# Editing a nanobody against a Micrococcales polyketide cyclase

The target is a polyketide cyclase from Micrococcales.

Target sequence: MSTFNALVITAEPGVPFVDMVREVDAPVADVFRAHTDPALVAQWVGPRELTMKIDSWDPKIGGTWAFTHTDPEGNVYGFRGVFHDVVPNQGIVRTFEFDGFPGHTSLERVELEDLGGRTRIRSHSVFQSQEDRDGMVASGMERGVREGYERMDELLGLRAS

Starting nanobody, numbered sequentially rather than by an antibody scheme: QVQLQESGGGLVQAGGSLRLSCAASGSTFPPFRMGWYRQAPGKEREFVATITLFGRPKYADSVKGRFTISRDNAKNTVYLQMNSLKPEDTAVYYCAVSVNRFARKEEDFDYWGQGTQVTVSS

Co-folded model of the target and the binder:
Amino acid sequence: MSTFNALVITAEPGVPFVDMVREVDAPVADVFRAHTDPALVAQWVGPRELTMKIDSWDPKIGGTWAFTHTDPEGNVYGFRGVFHDVVPNQGIVRTFEFDGFPGHTSLERVELEDLGGRTRIRSHSVFQSQEDRDGMVASGMERGVREGYERMDELLGLRAS
Amino acid sequence: QVQLQESGGGLVQAGGSLRLSCAASGSTFPPFRMGWYRQAPGKEREFVATITLFGRPKYADSVKGRFTISRDNAKNTVYLQMNSLKPEDTAVYYCAVSVNRFARKEEDFDYWGQGTQVTVSS
Repeated sequence: MSTFNALVITAEPGVPFVDMVREVDAPVADVFRAHTDPALVAQWVGPRELTMKIDSWDPKIGGTWAFTHTDPEGNVYGFRGVFHDVVPNQGIVRTFEFDGFPGHTSLERVELEDLGGRTRIRSHSVFQSQEDRDGMVASGMERGVREGYERMDELLGLRAS
Repeated sequence: QVQLQESGGGLVQAGGSLRLSCAASGSTFPPFRMGWYRQAPGKEREFVATITLFGRPKYADSVKGRFTISRDNAKNTVYLQMNSLKPEDTAVYYCAVSVNRFARKEEDFDYWGQGTQVTVSS
């Protein structure tokens, strides 16, 4: 098998945004299901060394989501938000809040672009300030997202686990 | 960028107590891990204590039961209460923080303070 597809992260100075692009060698329907079915979400979201527990996952307008990651030392990292849009096979808009930084909510748009049996995932996250954005990036965002997409590839049978 | 300001060091007699403080500034995002290391003359820097954003402490065996680490996340400040001090505790104490939640070892700490001298006389 070839290497994993690249994760491209852009965090331009002077703006409170993070943009990400990742191609997945699966149809948009599979990728969308991986984002919306809590049984699948629990298997790929986040870094490999953390265990995940979903507390809620209701992917519809006004639905909530919440989960925890637990690291090998027993630290529990909580995340939560509200879905604001969920368009089948096209995208998701949701809020995001980390329990360790309460009140510093961000807004994420994930778009799925159909490449003819493959999918390009584009995400755009807007933070309340560049400081919030920089702190979130520095906290280990790239590793968590990259390992998550690698686990999604494995879950979808695109790479050996 | 995070800036660290230590305080509370000084000279104390054996059996005495000191409380070190270290305030992190330059970011509103609280560090995932804050801690203390120390270096005695002619020795390598050694771990003393750490505490995570969620309050989980870890201590070197040599200080367990005598030192207590705590943090105030609203002030981004870590404290080290040092009781029953011994001459062997004499060292420069360095505050350190890591902003990355995956960082768990000394080499993974991103920011270090200038150090504060603790001297324990017999």

All structures and binding effects here are inferred by computation, not observed.

## Variant 1: F32Y

As I read the prediction, F32Y is a loss for binding. In the starting design, F32 in the binder's CDR1 rests against target Y77, F98 and S139. Tyrosine adds only a hydroxyl, which may be hard to fit or satisfy in this largely aromatic patch. That is an inference, since the variant cannot be placed reliably on the target. The starting design remains the incumbent, the best so far.

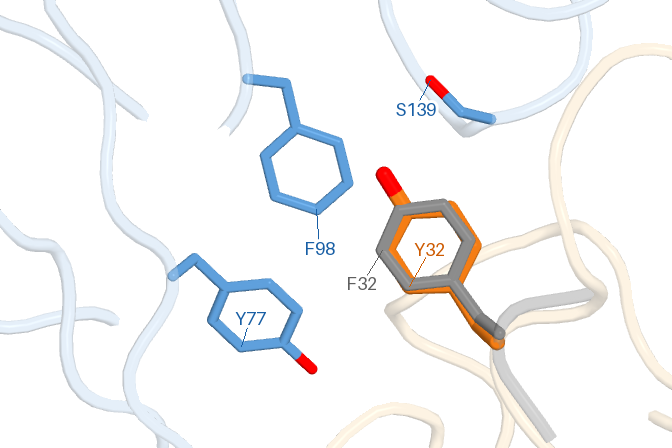
F32Y beside target Y77, F98 and S139, with the old side chain gray, the new one orange and target residues blue. In every panel, a dashed line is a polar contact in that particular model; the description keeps to bonds found in a majority of the models.

## Variant 2: F29H and R33K

With F29H and R33K, predicted association is disfavored relative to the incumbent. In CDR1, binder F29 lies against target F98, F101, G135, M136 and S139, while binder R33 forms a salt bridge with target E73. Histidine is smaller and more polar than phenylalanine, and lysine keeps arginine's charge with less reach. Either edit could be responsible, and there is no trustworthy pose to consult.

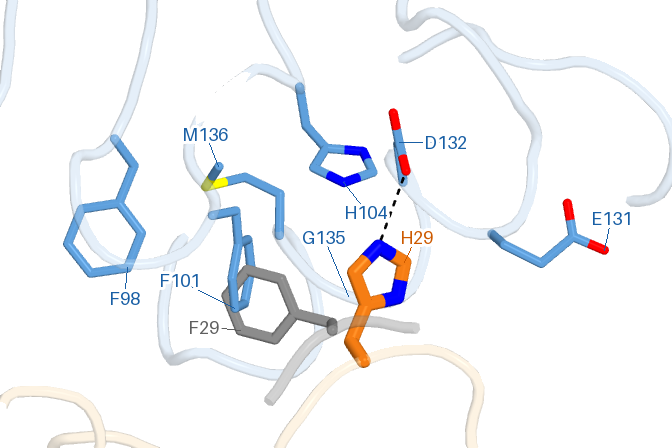
F29H among target F98, F101, G135 and M136.

## Variant 3: S27D and T52D

Together, S27D and T52D are predicted to weaken binding sharply. Binder S27 in CDR1 has no lasting contact, whereas T52 in CDR2 touches and hydrogen-bonds to target N75. The variant's placement is uncertain. Added negative charge may suit this acidic site poorly, but neither aspartate is tested alone.

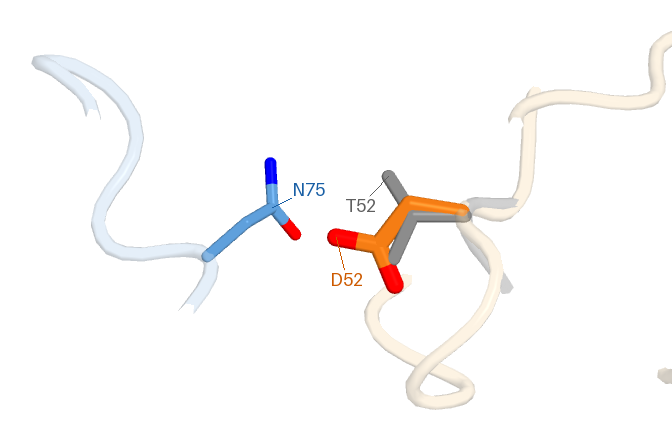
T52D near target N75, with the variant overlaid on the earlier design's pose.

## Variant 4: R101F and F102M

The R101F and F102M variant is modelled to engage the target less strongly than the incumbent does. In CDR3, binder R101 leans on target Y77 and shares a backbone hydrogen bond with target S139. Binder F102 covers target P47, G140 and R143. Flexible methionine may replace that flat ring poorly, though with paired edits and no dependable pose, the cause stays open.

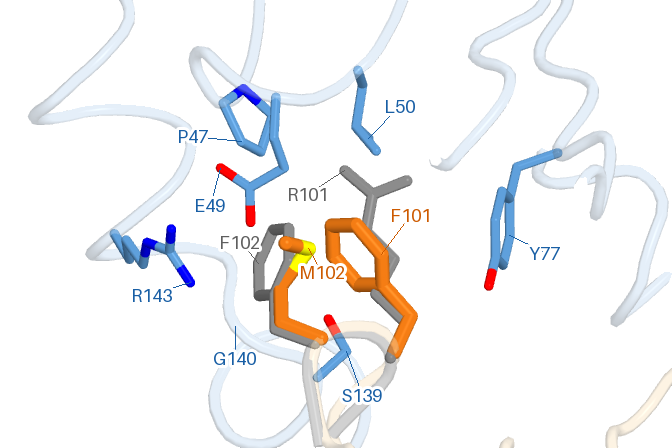
R101F and F102M with target P47, Y77, S139, G140 and R143.

## Variant 5: T52S and V99L

The way I see it, T52S with V99L is a predicted gain for binding. In CDR2, serine keeps the hydrogen bond to target N75 while giving up threonine's packing against it. In CDR3, leucine meets target A138 as valine did, and elsewhere binder F29 picks up target H104.

The hydroxyl seems sufficient at binder position 52, and the longer leucine may sit more comfortably against the target helix. Neither edit can take sole credit, and both carry forward in the new incumbent.

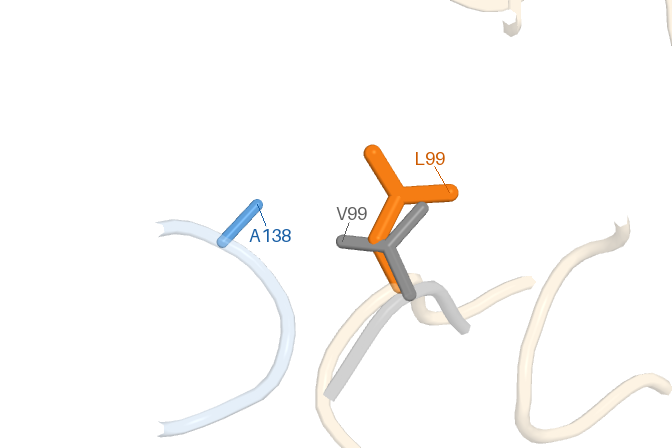
V99L next to target A138.

## Variant 6: N100S

For the binder carrying N100S, computed association is about on par with the incumbent. Both asparagine and serine at this CDR3 position only graze target A138, S139 and G140, so exchanging small polar side chains probably changes little. The edit is not kept.

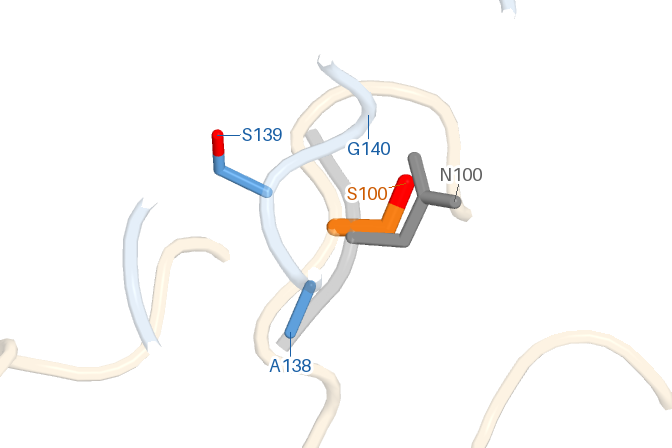
N100S alongside target A138, S139 and G140.

## Variant 7: L99I and F102V

L99I with F102V greatly weakens predicted binding. These CDR3 edits put side chains that branch close to the backbone where leucine met target A138 and phenylalanine covered the patch around target G140. Valine may be too short to fill the ring's place, but no reliable pose emerges, and the isoleucine could equally account for the loss.

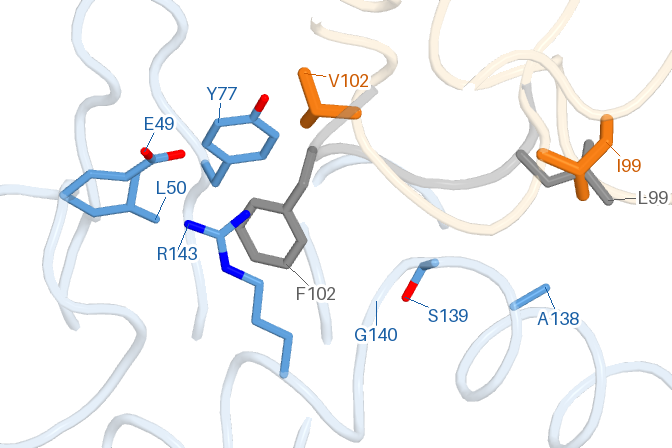
L99I and F102V overlaid on the earlier design's pose, near target A138, G140 and R143.

## Variant 8: F29Q and R56Y

The F29Q and R56Y variant is expected to engage the target far less strongly than the incumbent does. Before the edits, binder F29 contacts target F101, H104, D132 and G135. Binder R56, in CDR2, lies along target G74 and N75 and hydrogen-bonds to the G74 backbone.

Glutamine gives up a hydrophobic ring, while tyrosine gives up arginine's charge and flexible reach. Both are plausible costs, although the new contacts cannot be modelled with confidence.

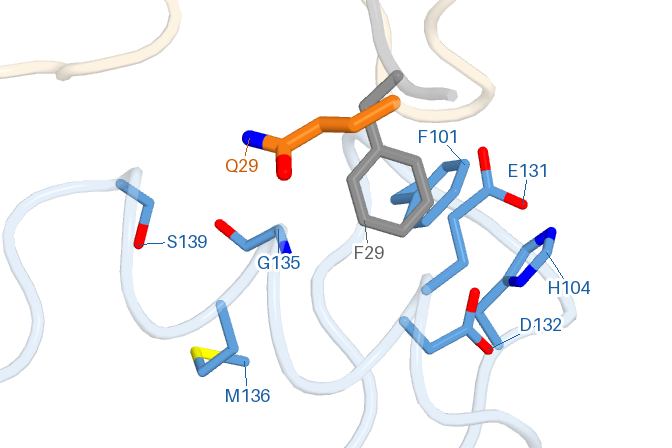
F29Q among target F101, H104, D132 and G135.

## Variant 9: F54R

To my eye, F54R is a large gain for predicted binding. In CDR2, the old phenylalanine sits against target Y77, F98 and G100. Arginine still touches Y77, and it also lies against target N75, hydrogen-bonds to the backbone of target V76 and forms a salt bridge with target D99.

The neighbors adjust as well. Binder L53 now reaches target Y77 and F98, binder F29 trades target H104 and D132 for S139, and binder R101 leaves target Y77. My inference is that arginine satisfies polar groups a phenyl ring cannot, while L53 takes over the hydrophobic packing. This variant becomes the incumbent.

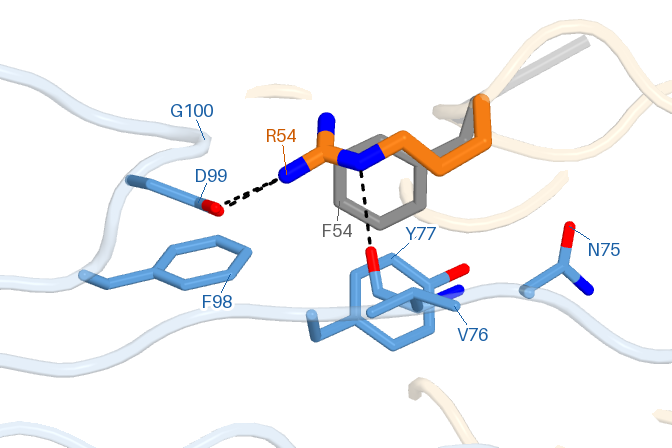
F54R with target N75, V76, Y77, F98, D99 and G100.

## Variant 10: P30I and R54N

With P30I and R54N, modelled association is strongly disfavored relative to the incumbent. Asparagine keeps the contact with target N75 and the hydrogen bond to target V76, but loses target Y77 and the D99 salt bridge. In CDR1, isoleucine fails to hold proline's contact with target F101.

Binder L53 also comes off target Y77 and F98, and binder F29 off target S139, although binder R101 regains Y77. This suggests that arginine's length and charge matter beyond its hydrogen bond, but P30I may share the blame.

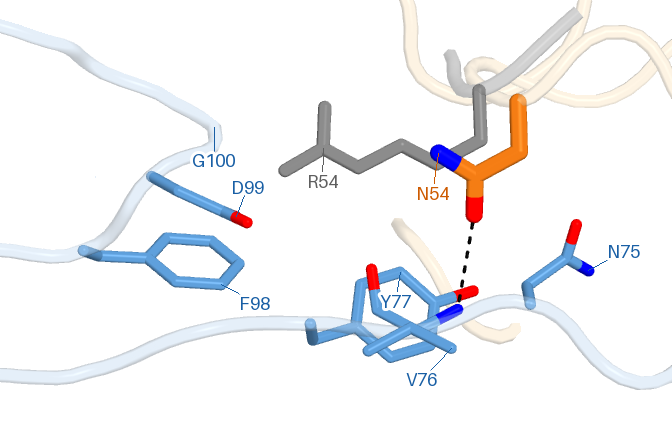
R54N with target N75, V76, Y77 and D99.

## Variant 11: L99I

On its own, L99I is predicted to weaken binding severely. Both isomers touch target A138, so the local contact does not explain the drop. Farther away, binder L53 loses target Y77 and binder R54 loses its packing against target N75 and Y77, while binder R101 gains Y77.

Perhaps the different branching in CDR3 shifts how the nanobody sits and loosens CDR2. The result also cautions against blaming F102V alone for variant 7.

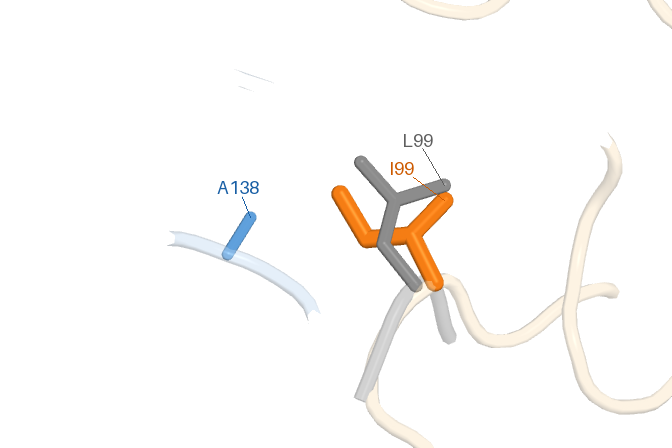
L99I next to target A138.

## Variant 12: K58Q

The K58Q variant is computed to engage the target about as strongly as the incumbent does. This CDR2 edit turns a salt bridge with target E73 into a hydrogen bond, and binder R104 loses its salt bridge with target E49. Neither charge pair appears essential here, possibly because water screens them. The incumbent keeps K58.

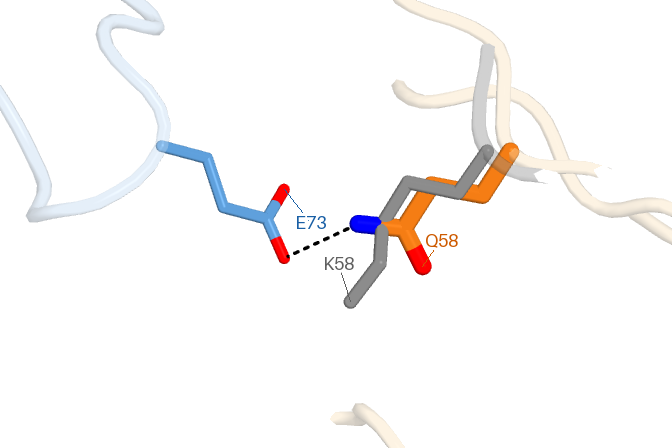
K58Q beside target E73.

## Variant 13: N100K

I read N100K as a large predicted loss for binding. In the current incumbent, binder N100 rests on target S139, whereas lysine only brushes target A138 and S139. Binder F102 shifts from target G140 to L50, and binder R101 gains target Y77.

Since serine was tolerated earlier, a long, charged side chain may disturb the seating of CDR3. Positive charge is apparently no automatic benefit, even at an acidic site.

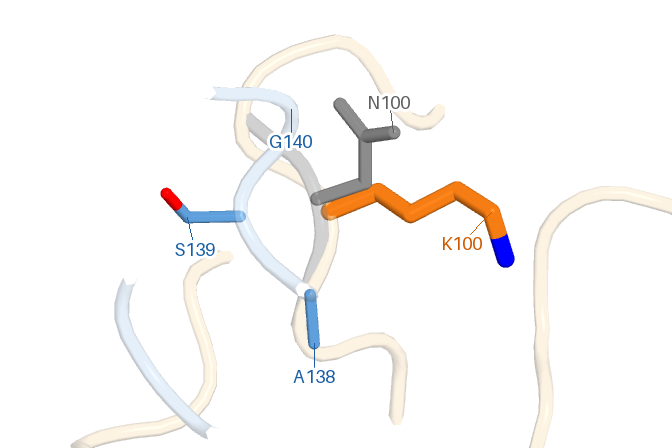
N100K alongside target A138, S139 and G140.

## Variant 14: R101A

For the binder carrying R101A, predicted association is roughly level with the incumbent. Alanine preserves this CDR3 position's hydrogen bond to target S139, which runs backbone to backbone. The arginine side chain therefore seems to add little net benefit in this design. The incumbent is unchanged.

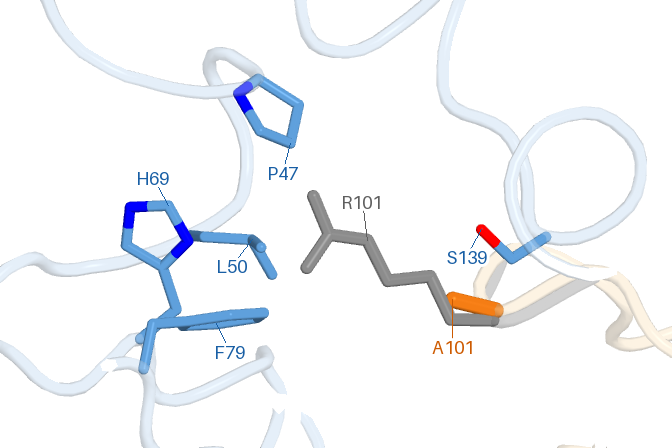
R101A with target P47, L50, H69, F79 and S139.

## Variant 15: P31L and R101M

P31L with R101M improves predicted binding. Methionine retains the backbone hydrogen bond to target S139 and adds packing against target Y77. At binder position 31 in CDR1, neither proline nor leucine makes a persistent contact.

A flexible, uncharged side chain against the tyrosine ring is an appealing explanation, but removing a proline could also reshape CDR1, so the credit cannot be assigned. Both edits are kept.

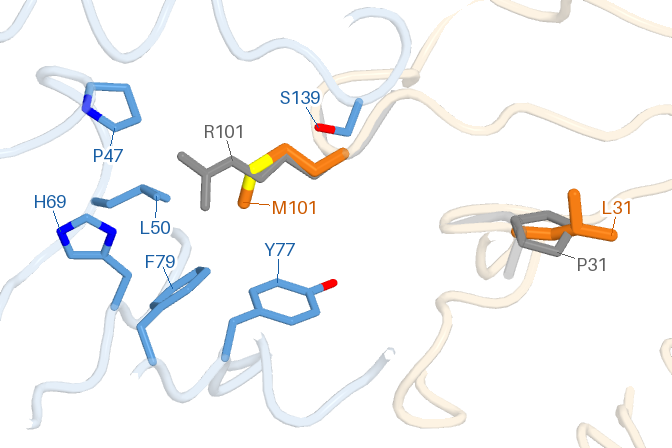
R101M and P31L, with target P47, L50, Y77, F79 and S139.

## The resulting design

The best design overall carries P31L, T52S, F54R, V99L and R101M. It has a confidently modelled interface and is predicted to bind far better than the start.

Final sequence: QVQLQESGGGLVQAGGSLRLSCAASGSTFPLFRMGWYRQAPGKEREFVATISLRGRPKYADSVKGRFTISRDNAKNTVYLQMNSLKPEDTAVYYCAVSLNMFARKEEDFDYWGQGTQVTVSS

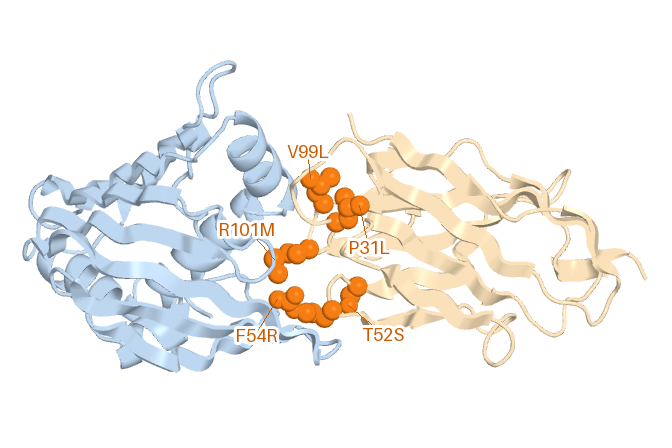
The whole final complex, with the target pale blue, the binder pale orange and side chains that differ from the start as orange spheres.

## What this target wants from a binder

The predictions favor hydrophobic cover over target Y77, F98 and F101, supplied by binder F29, P30, F32, L53 and M101. Beside that patch, the clearest preference is for arginine at binder position 54, which combines packing with a salt bridge to target D99. The favored design also has a small hydroxyl side chain at position 52 for target N75, and arginines at 33, 56 and 104 along the target's D71 to N75 stretch.

In CDR3, the predictions favor leucine at 99 against target A138, a small polar residue at 100, and a backbone at 101 placed to bond with target S139. Phenylalanine at 102 is worth retaining, although it is only ever changed alongside another edit.

The single edits to avoid are F32Y, L99I and N100K. On weaker evidence from paired edits, the predictions also discourage polar replacements for binder F29, aspartates at 27 and 52, and shortening R54.